Designing a nanobody against a RelE/ParE family toxin

The surface covered by this nanobody had two parts: a helical face mixing hydrophobic and charged side chains, and a neighbouring stretch of strands and loops that included the N-terminus. It belonged to our target, a bacterial RelE/ParE family toxin from a type II toxin-antitoxin system. Nothing was assayed; every structure and every effect on binding was a model's prediction.

Target sequence: MIGIQWRTKALRQLKKIADQGQREKIFAAVDELRSFPDCRNVKKLKGRDQYRLRVGKWRVIFTKSLEILYIEEVKRRDEHTN

Starting nanobody: EVQLVESGGGVVQPGGSLRLSCAASGSVSNIGTMAWYRQAPGKQRELVALINIDDSEFSADSVKGRFTISRVNAKDTVYLQMNSLRPEDTALYYCYMLSYRNGRGTEYWGQGTLVTVSS

Each trial mutated the current lead, meaning the best nanobody so far, beginning with the starting design.

1. Phe58→Met replaced a CDR2 ring that rested against the target's Leu14, Lys15 and Phe27. Benchmarked against the current lead, the variant ranked lower for predicted binding. It could not be placed reliably on the toxin. Methionine is also hydrophobic, but its flexible chain probably covered this helical patch less well than a flat ring.

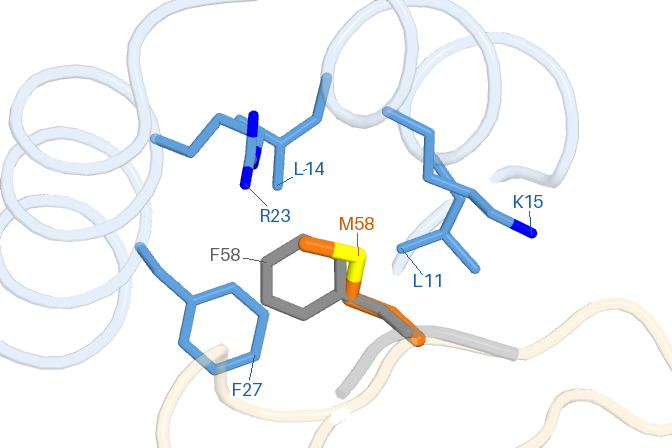
Phe58→Met, with the old side chain in gray, the new one in orange, and target residues Leu11, Leu14, Lys15, Arg23 and Phe27 in blue. Here and below, any dashes link polar atoms that lie close in one sampled model; the discussion ignores those that don't recur across predictions.

2. Leu98→Tyr changed a CDR3 residue lying on the target's strand at Gly3 and Gln5. The predicted effect on binding was a reduction. No dependable bound structure emerged, though the ring may have been too bulky so close to the strand.

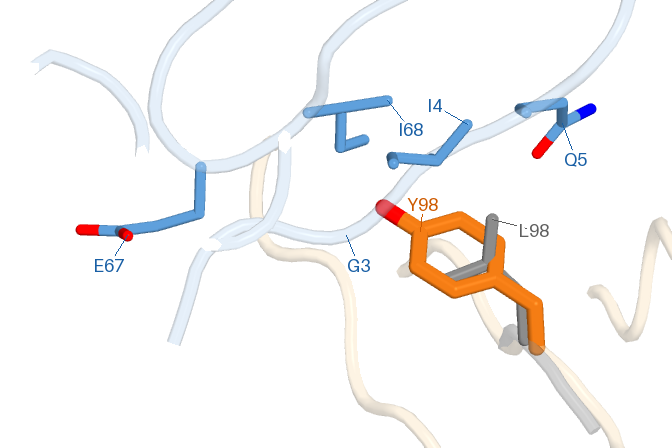
Leu98→Tyr beside target residues Gly3, Ile4, Gln5, Glu67 and Ile68.

3. Thr33→Gly, in CDR1, removed a side chain that hydrogen-bonded to the target's Gln5. All told, the variant was expected to bind far more weakly. Its placement was uncertain; besides giving up that bond, glycine may have loosened the loop.

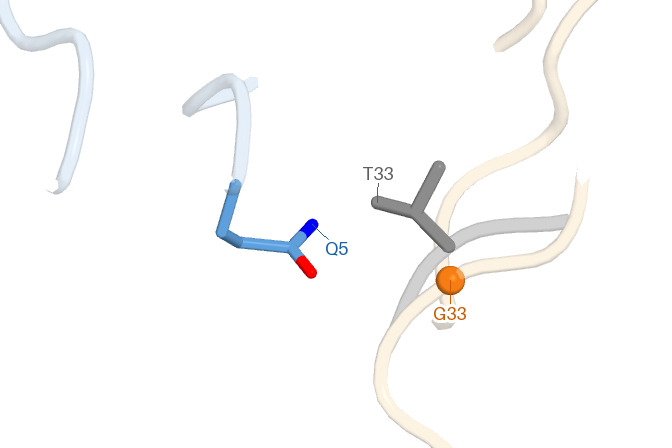
Thr33→Gly beside the target's Gln5.

4. Asp54→Gly took away a CDR2 hydrogen-bond partner of the target's Thr8. Against the current lead, it ranked lower for computed binding. The model settled on no clear complex, but the aspartate had plausibly helped hold CDR2 at the start of the helix.

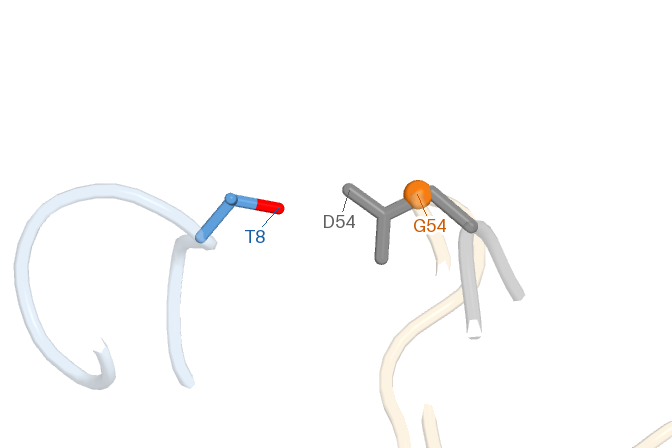
Asp54→Gly beside the target's Thr8.

5. Leu98→Gln returned to the CDR3 leucine on the target's Gly3 and Gln5. The modelled effect on binding was a large reduction, with no trustworthy contacts to inspect. Glutamine is near leucine in size but polar, so this result and the tyrosine together suggested a need for a compact, nonpolar side chain.

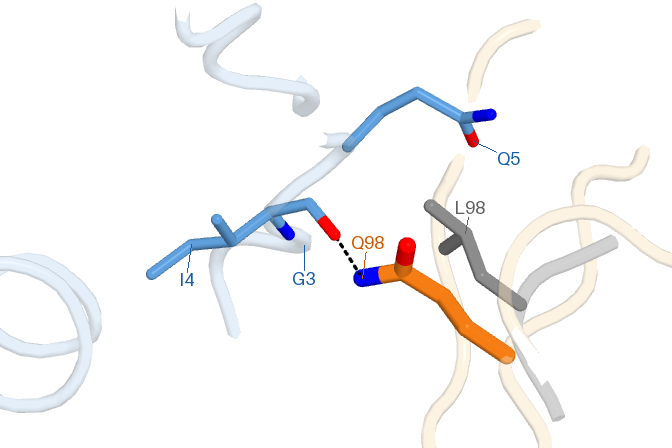
Leu98→Gln with target residues Gly3, Ile4 and Gln5.

6. Gly105→Lys put a long, positive side chain where CDR3 had only grazed the target's Glu67 and Ile68. The variant was predicted to bind much more weakly, and its position on the toxin was unresolved. Lack of room may have outweighed any attraction to the glutamate.

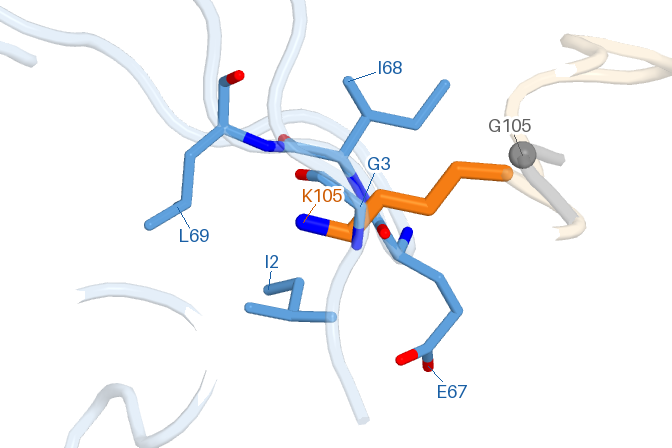
Gly105→Lys laid onto the earlier design's pose, with target residues Ile2, Gly3, Glu67, Ile68 and Leu69.

7. Ser56→Arg replaced another CDR2 residue that hydrogen-bonded to the target's Thr8. It ranked below the current lead, still the starting design, for predicted binding. No convincing arrangement was found; arginine was perhaps too long, and its charge unwelcome near the target's Arg12.

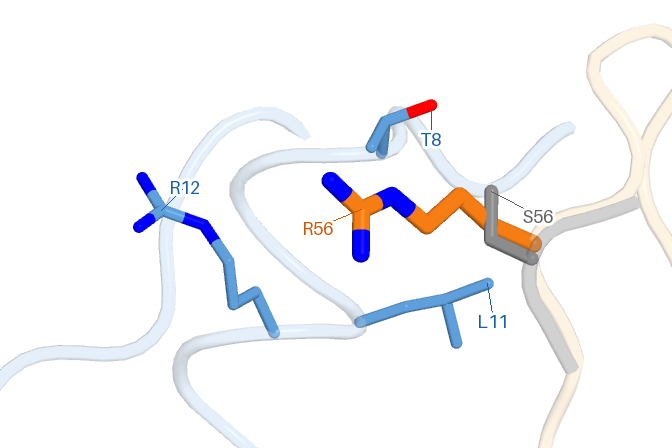
Ser56→Arg with target residues Thr8, Leu11 and Arg12.

8. Ser56→Val exchanged the same serine, with its bond to the target's Thr8, for a small, branched hydrocarbon. The computed effect on binding was a large improvement, and the variant became the current lead. Valine nestled against the target's Thr8, Leu11 and Arg12. Nearby, the binder's Asn52 traded its bond to Gln5 for one to Thr8 and touched Leu11, while its Glu57 gained a salt bridge to the target's Lys15. Framework contacts from Tyr37 to the target's Asp31 and from Asp61 to its Gln20 were lost. A compact nonpolar group probably seated CDR2 on the helix better than serine or arginine could.

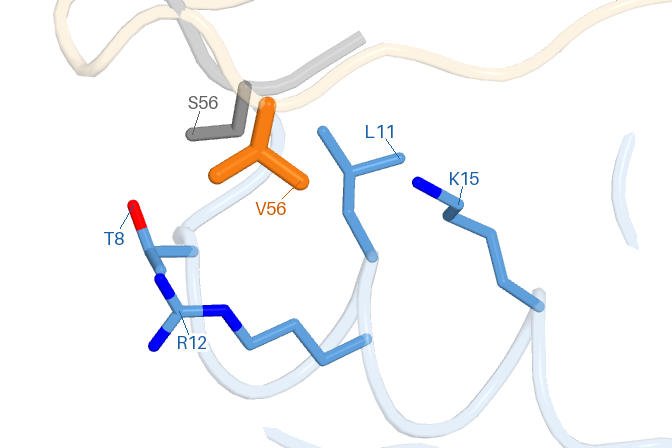
Ser56→Val with target residues Thr8, Leu11, Arg12 and Lys15.

9. Asn52→Tyr altered the CDR2 residue that now touched the target's Leu11 and hydrogen-bonded to its Thr8 and Trp6 backbone. Overall, the variant was expected to bind far more weakly. It could not be positioned with confidence, and a large ring seemed unlikely to fit where the small amide had sat.

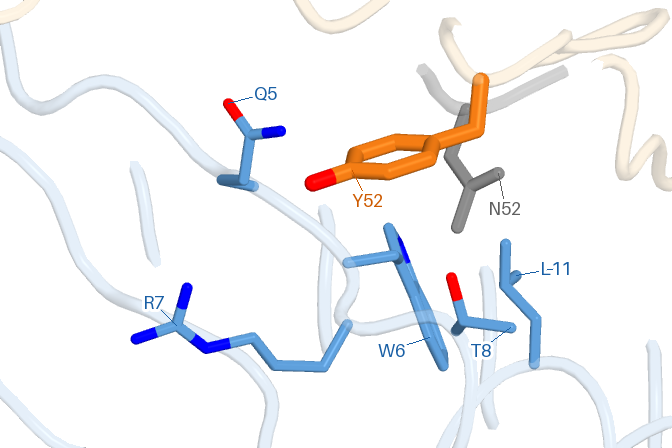
Asn52→Tyr among target residues Gln5, Trp6, Arg7, Thr8 and Leu11.

10. Asn52→Gln kept the amide that had bonded to the target's Trp6 and Thr8 but lengthened the side chain by one carbon. It ranked far below the current lead for modelled binding, again without a reliable structure. Both replacements were larger, suggesting that asparagine's exact reach mattered.

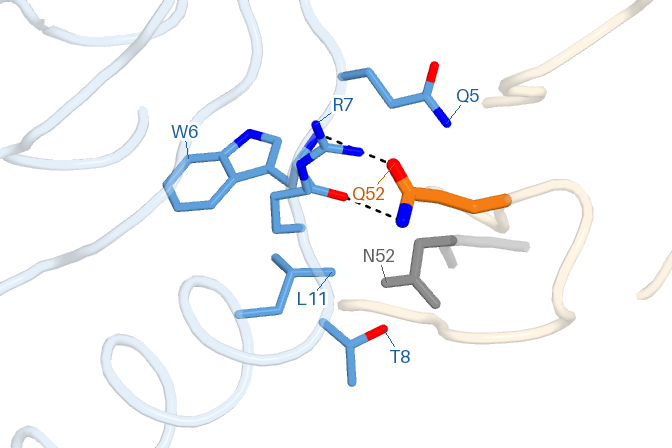
Asn52→Gln among target residues Gln5, Trp6, Arg7, Thr8 and Leu11.

11. Asn102→Leu changed a CDR3 residue that just brushed the target's Leu66. The predicted effect on binding was roughly neutral, and the mutation was not kept. Leucine made no lasting contact, so it presumably had nothing to bury itself against.

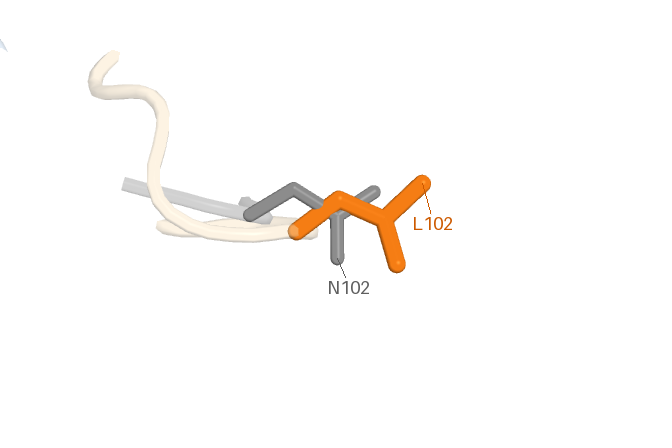
Asn102→Leu, with no target residue near enough to be drawn.

12. Phe58→Tyr added a hydroxyl to the CDR2 ring, which now lay on the target's Leu14, Arg23 and Phe27. On balance, the variant was computed to bind about as well, so phenylalanine stayed. Tyrosine met the target's Leu14, Lys15 and Phe27, with small contact shifts elsewhere. Set beside methionine, it pointed to the aromatic ring as the useful feature.

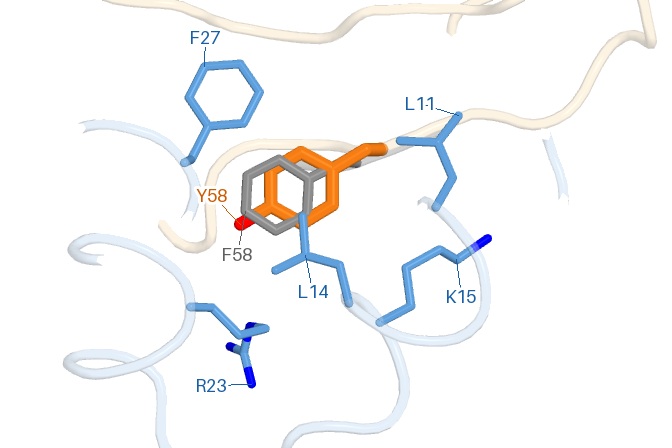
Phe58→Tyr with target residues Leu11, Leu14, Lys15, Arg23 and Phe27.

13. Tyr100→Trp enlarged a CDR3 ring that leaned on the target's Ile68. It ranked about level with the current lead for predicted binding and was left behind. Tryptophan reached the target's Gln5 as well, and the binder's Arg104 met the target's Glu67, but the extra contacts brought no evident benefit.

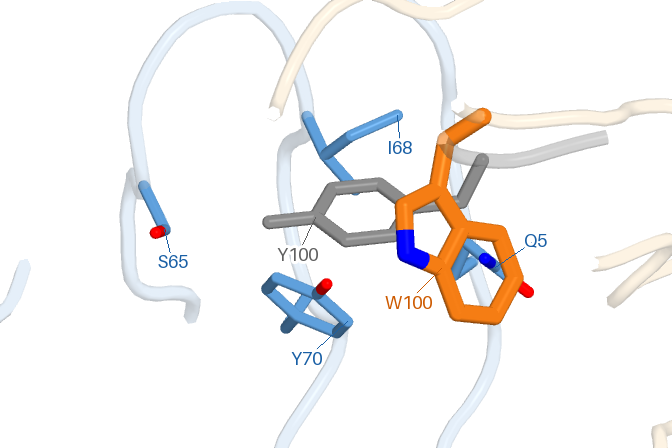
Tyr100→Trp with target residues Gln5, Ser65, Ile68 and Tyr70.

14. Leu50→Met changed a CDR2 side chain that sat against the target's Leu11 and Phe27. The modelled effect on binding was an improvement, and Met50 joined Val56 in the current lead. Methionine kept those contacts and added the target's Trp6, although the binder's Leu98 slipped off Gln5. The longer, unbranched chain probably filled this hydrophobic patch more completely.

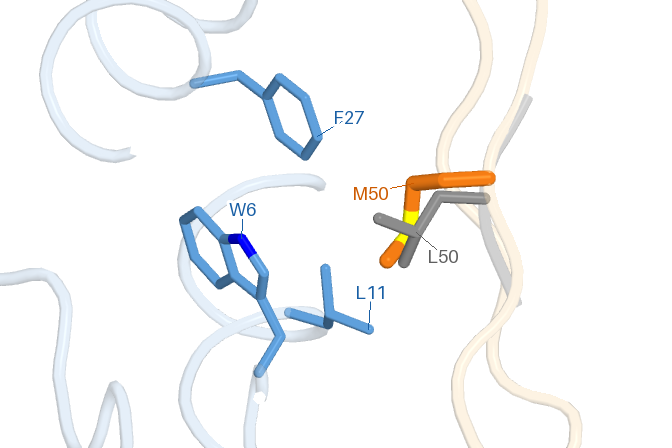
Leu50→Met with target residues Trp6, Leu11 and Phe27.

15. Gly105→Ser added a small polar side chain where CDR3 skimmed the target's Met1, Gly3, Glu67 and Ile68. All told, the variant was predicted to bind more strongly, and it became the current lead. Serine hydrogen-bonded to the backbone of Met1 and Gly3, bonded to Glu67 through its own backbone, and rested on Ile68. The binder's Thr33 gained a bond to the target's Ile4 backbone, and its Leu98 regained the target's Gln5. Unlike lysine, serine seemed small enough to fit and tie the loop down.

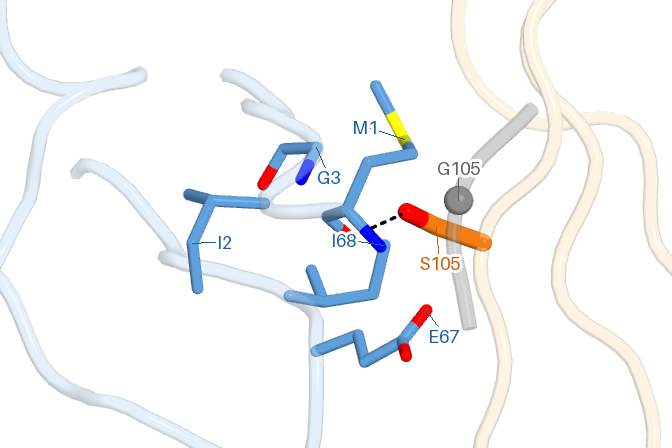
Gly105→Ser with target residues Met1, Ile2, Gly3, Glu67 and Ile68.

16. Tyr100→Ile swapped the CDR3 ring on the target's Ile68 for an aliphatic group. It ranked about equal to the current lead for computed binding and was not adopted. Isoleucine touched the target's Gln5 and Ile68, while the binder's Ser105 lost contact with the latter. Apparently several kinds of hydrophobic surface could serve here.

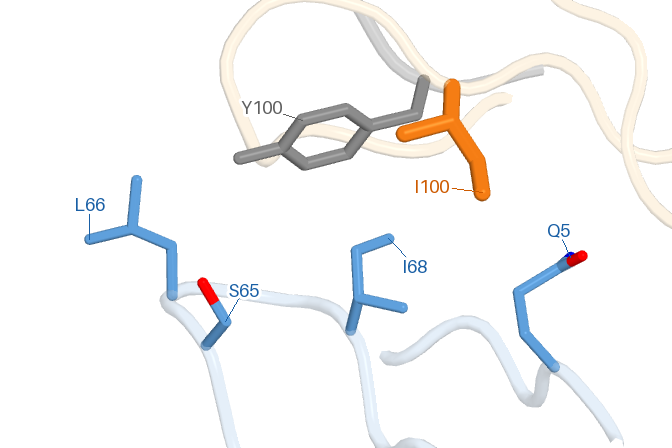
Tyr100→Ile with target residues Gln5, Ser65, Leu66 and Ile68.

17. Ile53→Pro changed a CDR2 residue with no persistent hold on the toxin. The expected effect on binding was essentially neutral, and isoleucine remained. Proline touched the target's Gln5 as the binder's Leu98 let go of it, changes that may have cancelled out.

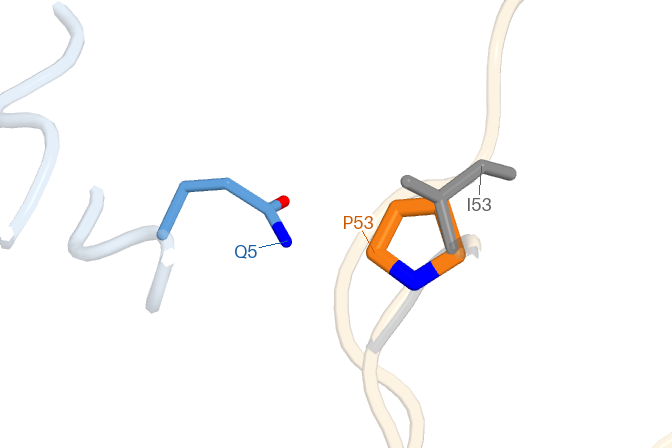
Ile53→Pro beside the target's Gln5.

18. Ser105→Asp placed a negative charge at the CDR3 position bonded to the target's Met1, Gly3 and Glu67. The variant was predicted to bind far more weakly, so serine stayed. Aspartate kept the Gly3 bond and the Ile68 contact but lost the bonds to Met1 and Glu67. Among other shifts, the binder's Thr33 moved from the target's Ile4 backbone to Gln5, and its Arg104 left the target's Glu67. Crowding and repulsion from that glutamate were plausible causes.

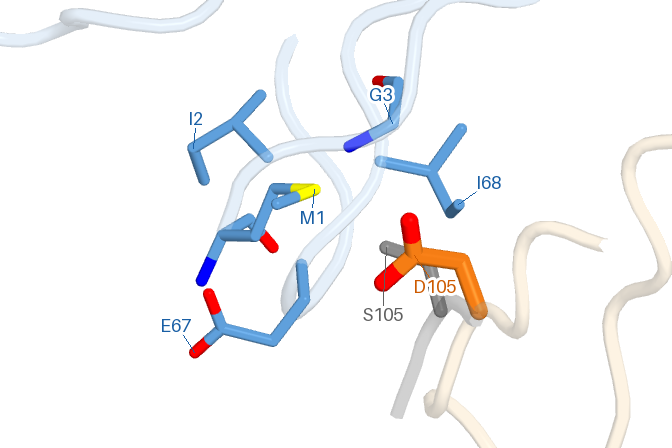
Ser105→Asp with target residues Met1, Ile2, Gly3, Glu67 and Ile68.

19. Glu107→Asp shortened a CDR3 side chain that touched the target's Met1 and formed a salt bridge with its Arg34. Benchmarked against the current lead, it ranked about the same for predicted binding and was not carried forward. Both contacts survived, and the binder's Thr33 and Tyr100 picked up the target's Gln5. Retaining the charge probably made the shorter reach tolerable.

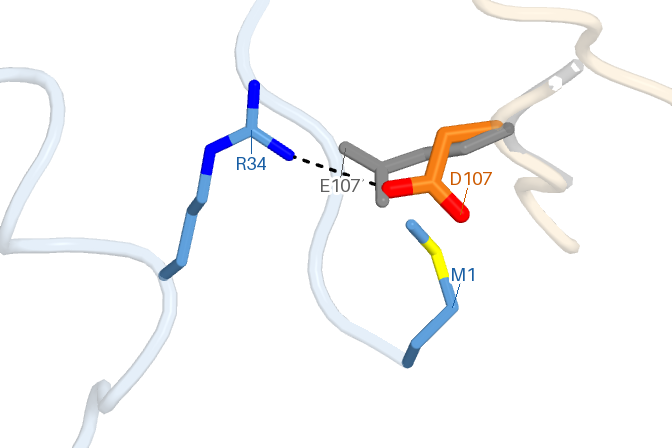
Glu107→Asp with target residues Met1 and Arg34.

The best design overall therefore carried Leu50→Met, Ser56→Val and Gly105→Ser. It ranked far above the start for predicted binding, and its interface was modelled with confidence.

Final nanobody: EVQLVESGGGVVQPGGSLRLSCAASGSVSNIGTMAWYRQAPGKQRELVAMINIDDVEFSADSVKGRFTISRVNAKDTVYLQMNSLRPEDTALYYCYMLSYRNGRSTEYWGQGTLVTVSS

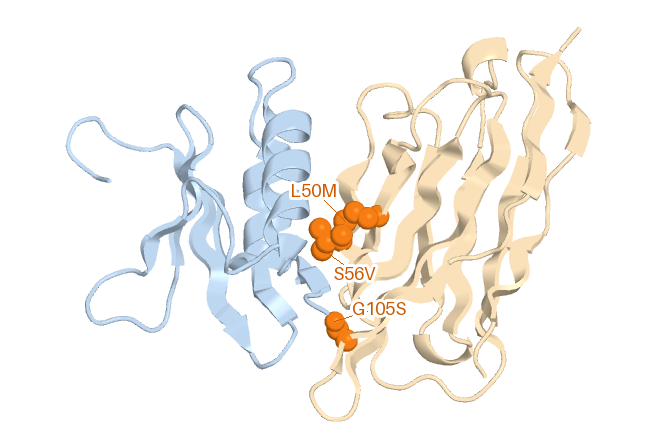
The whole final complex, with the target in pale blue, the binder in pale orange, and the side chains that differed from the start as orange spheres.

So what did this toxin want from a binder? On its helical face, the predictions favored well-fitted hydrophobic groups from CDR2: valine at 56 against the target's Thr8 and Leu11, methionine at 50 reaching its Trp6, Leu11 and Phe27, and an aromatic ring at 58. They also favored keeping the binder's short hydrogen-bonding residues, Thr33, Asn52 and Asp54.

Along the strands and loops, they favored leucine at binder position 98 and serine at 105, where a small, neutral side chain could bond to the target's backbone. Either acid served at 107 opposite the target's Arg34, and binder positions 53, 100 and 102 tolerated the replacements tried. The changes to avoid, by these predictions, were glycine at 33 or 54, larger residues at 52, loss of the ring at 58, bulk or polarity at 98, arginine at 56, and either charge at 105.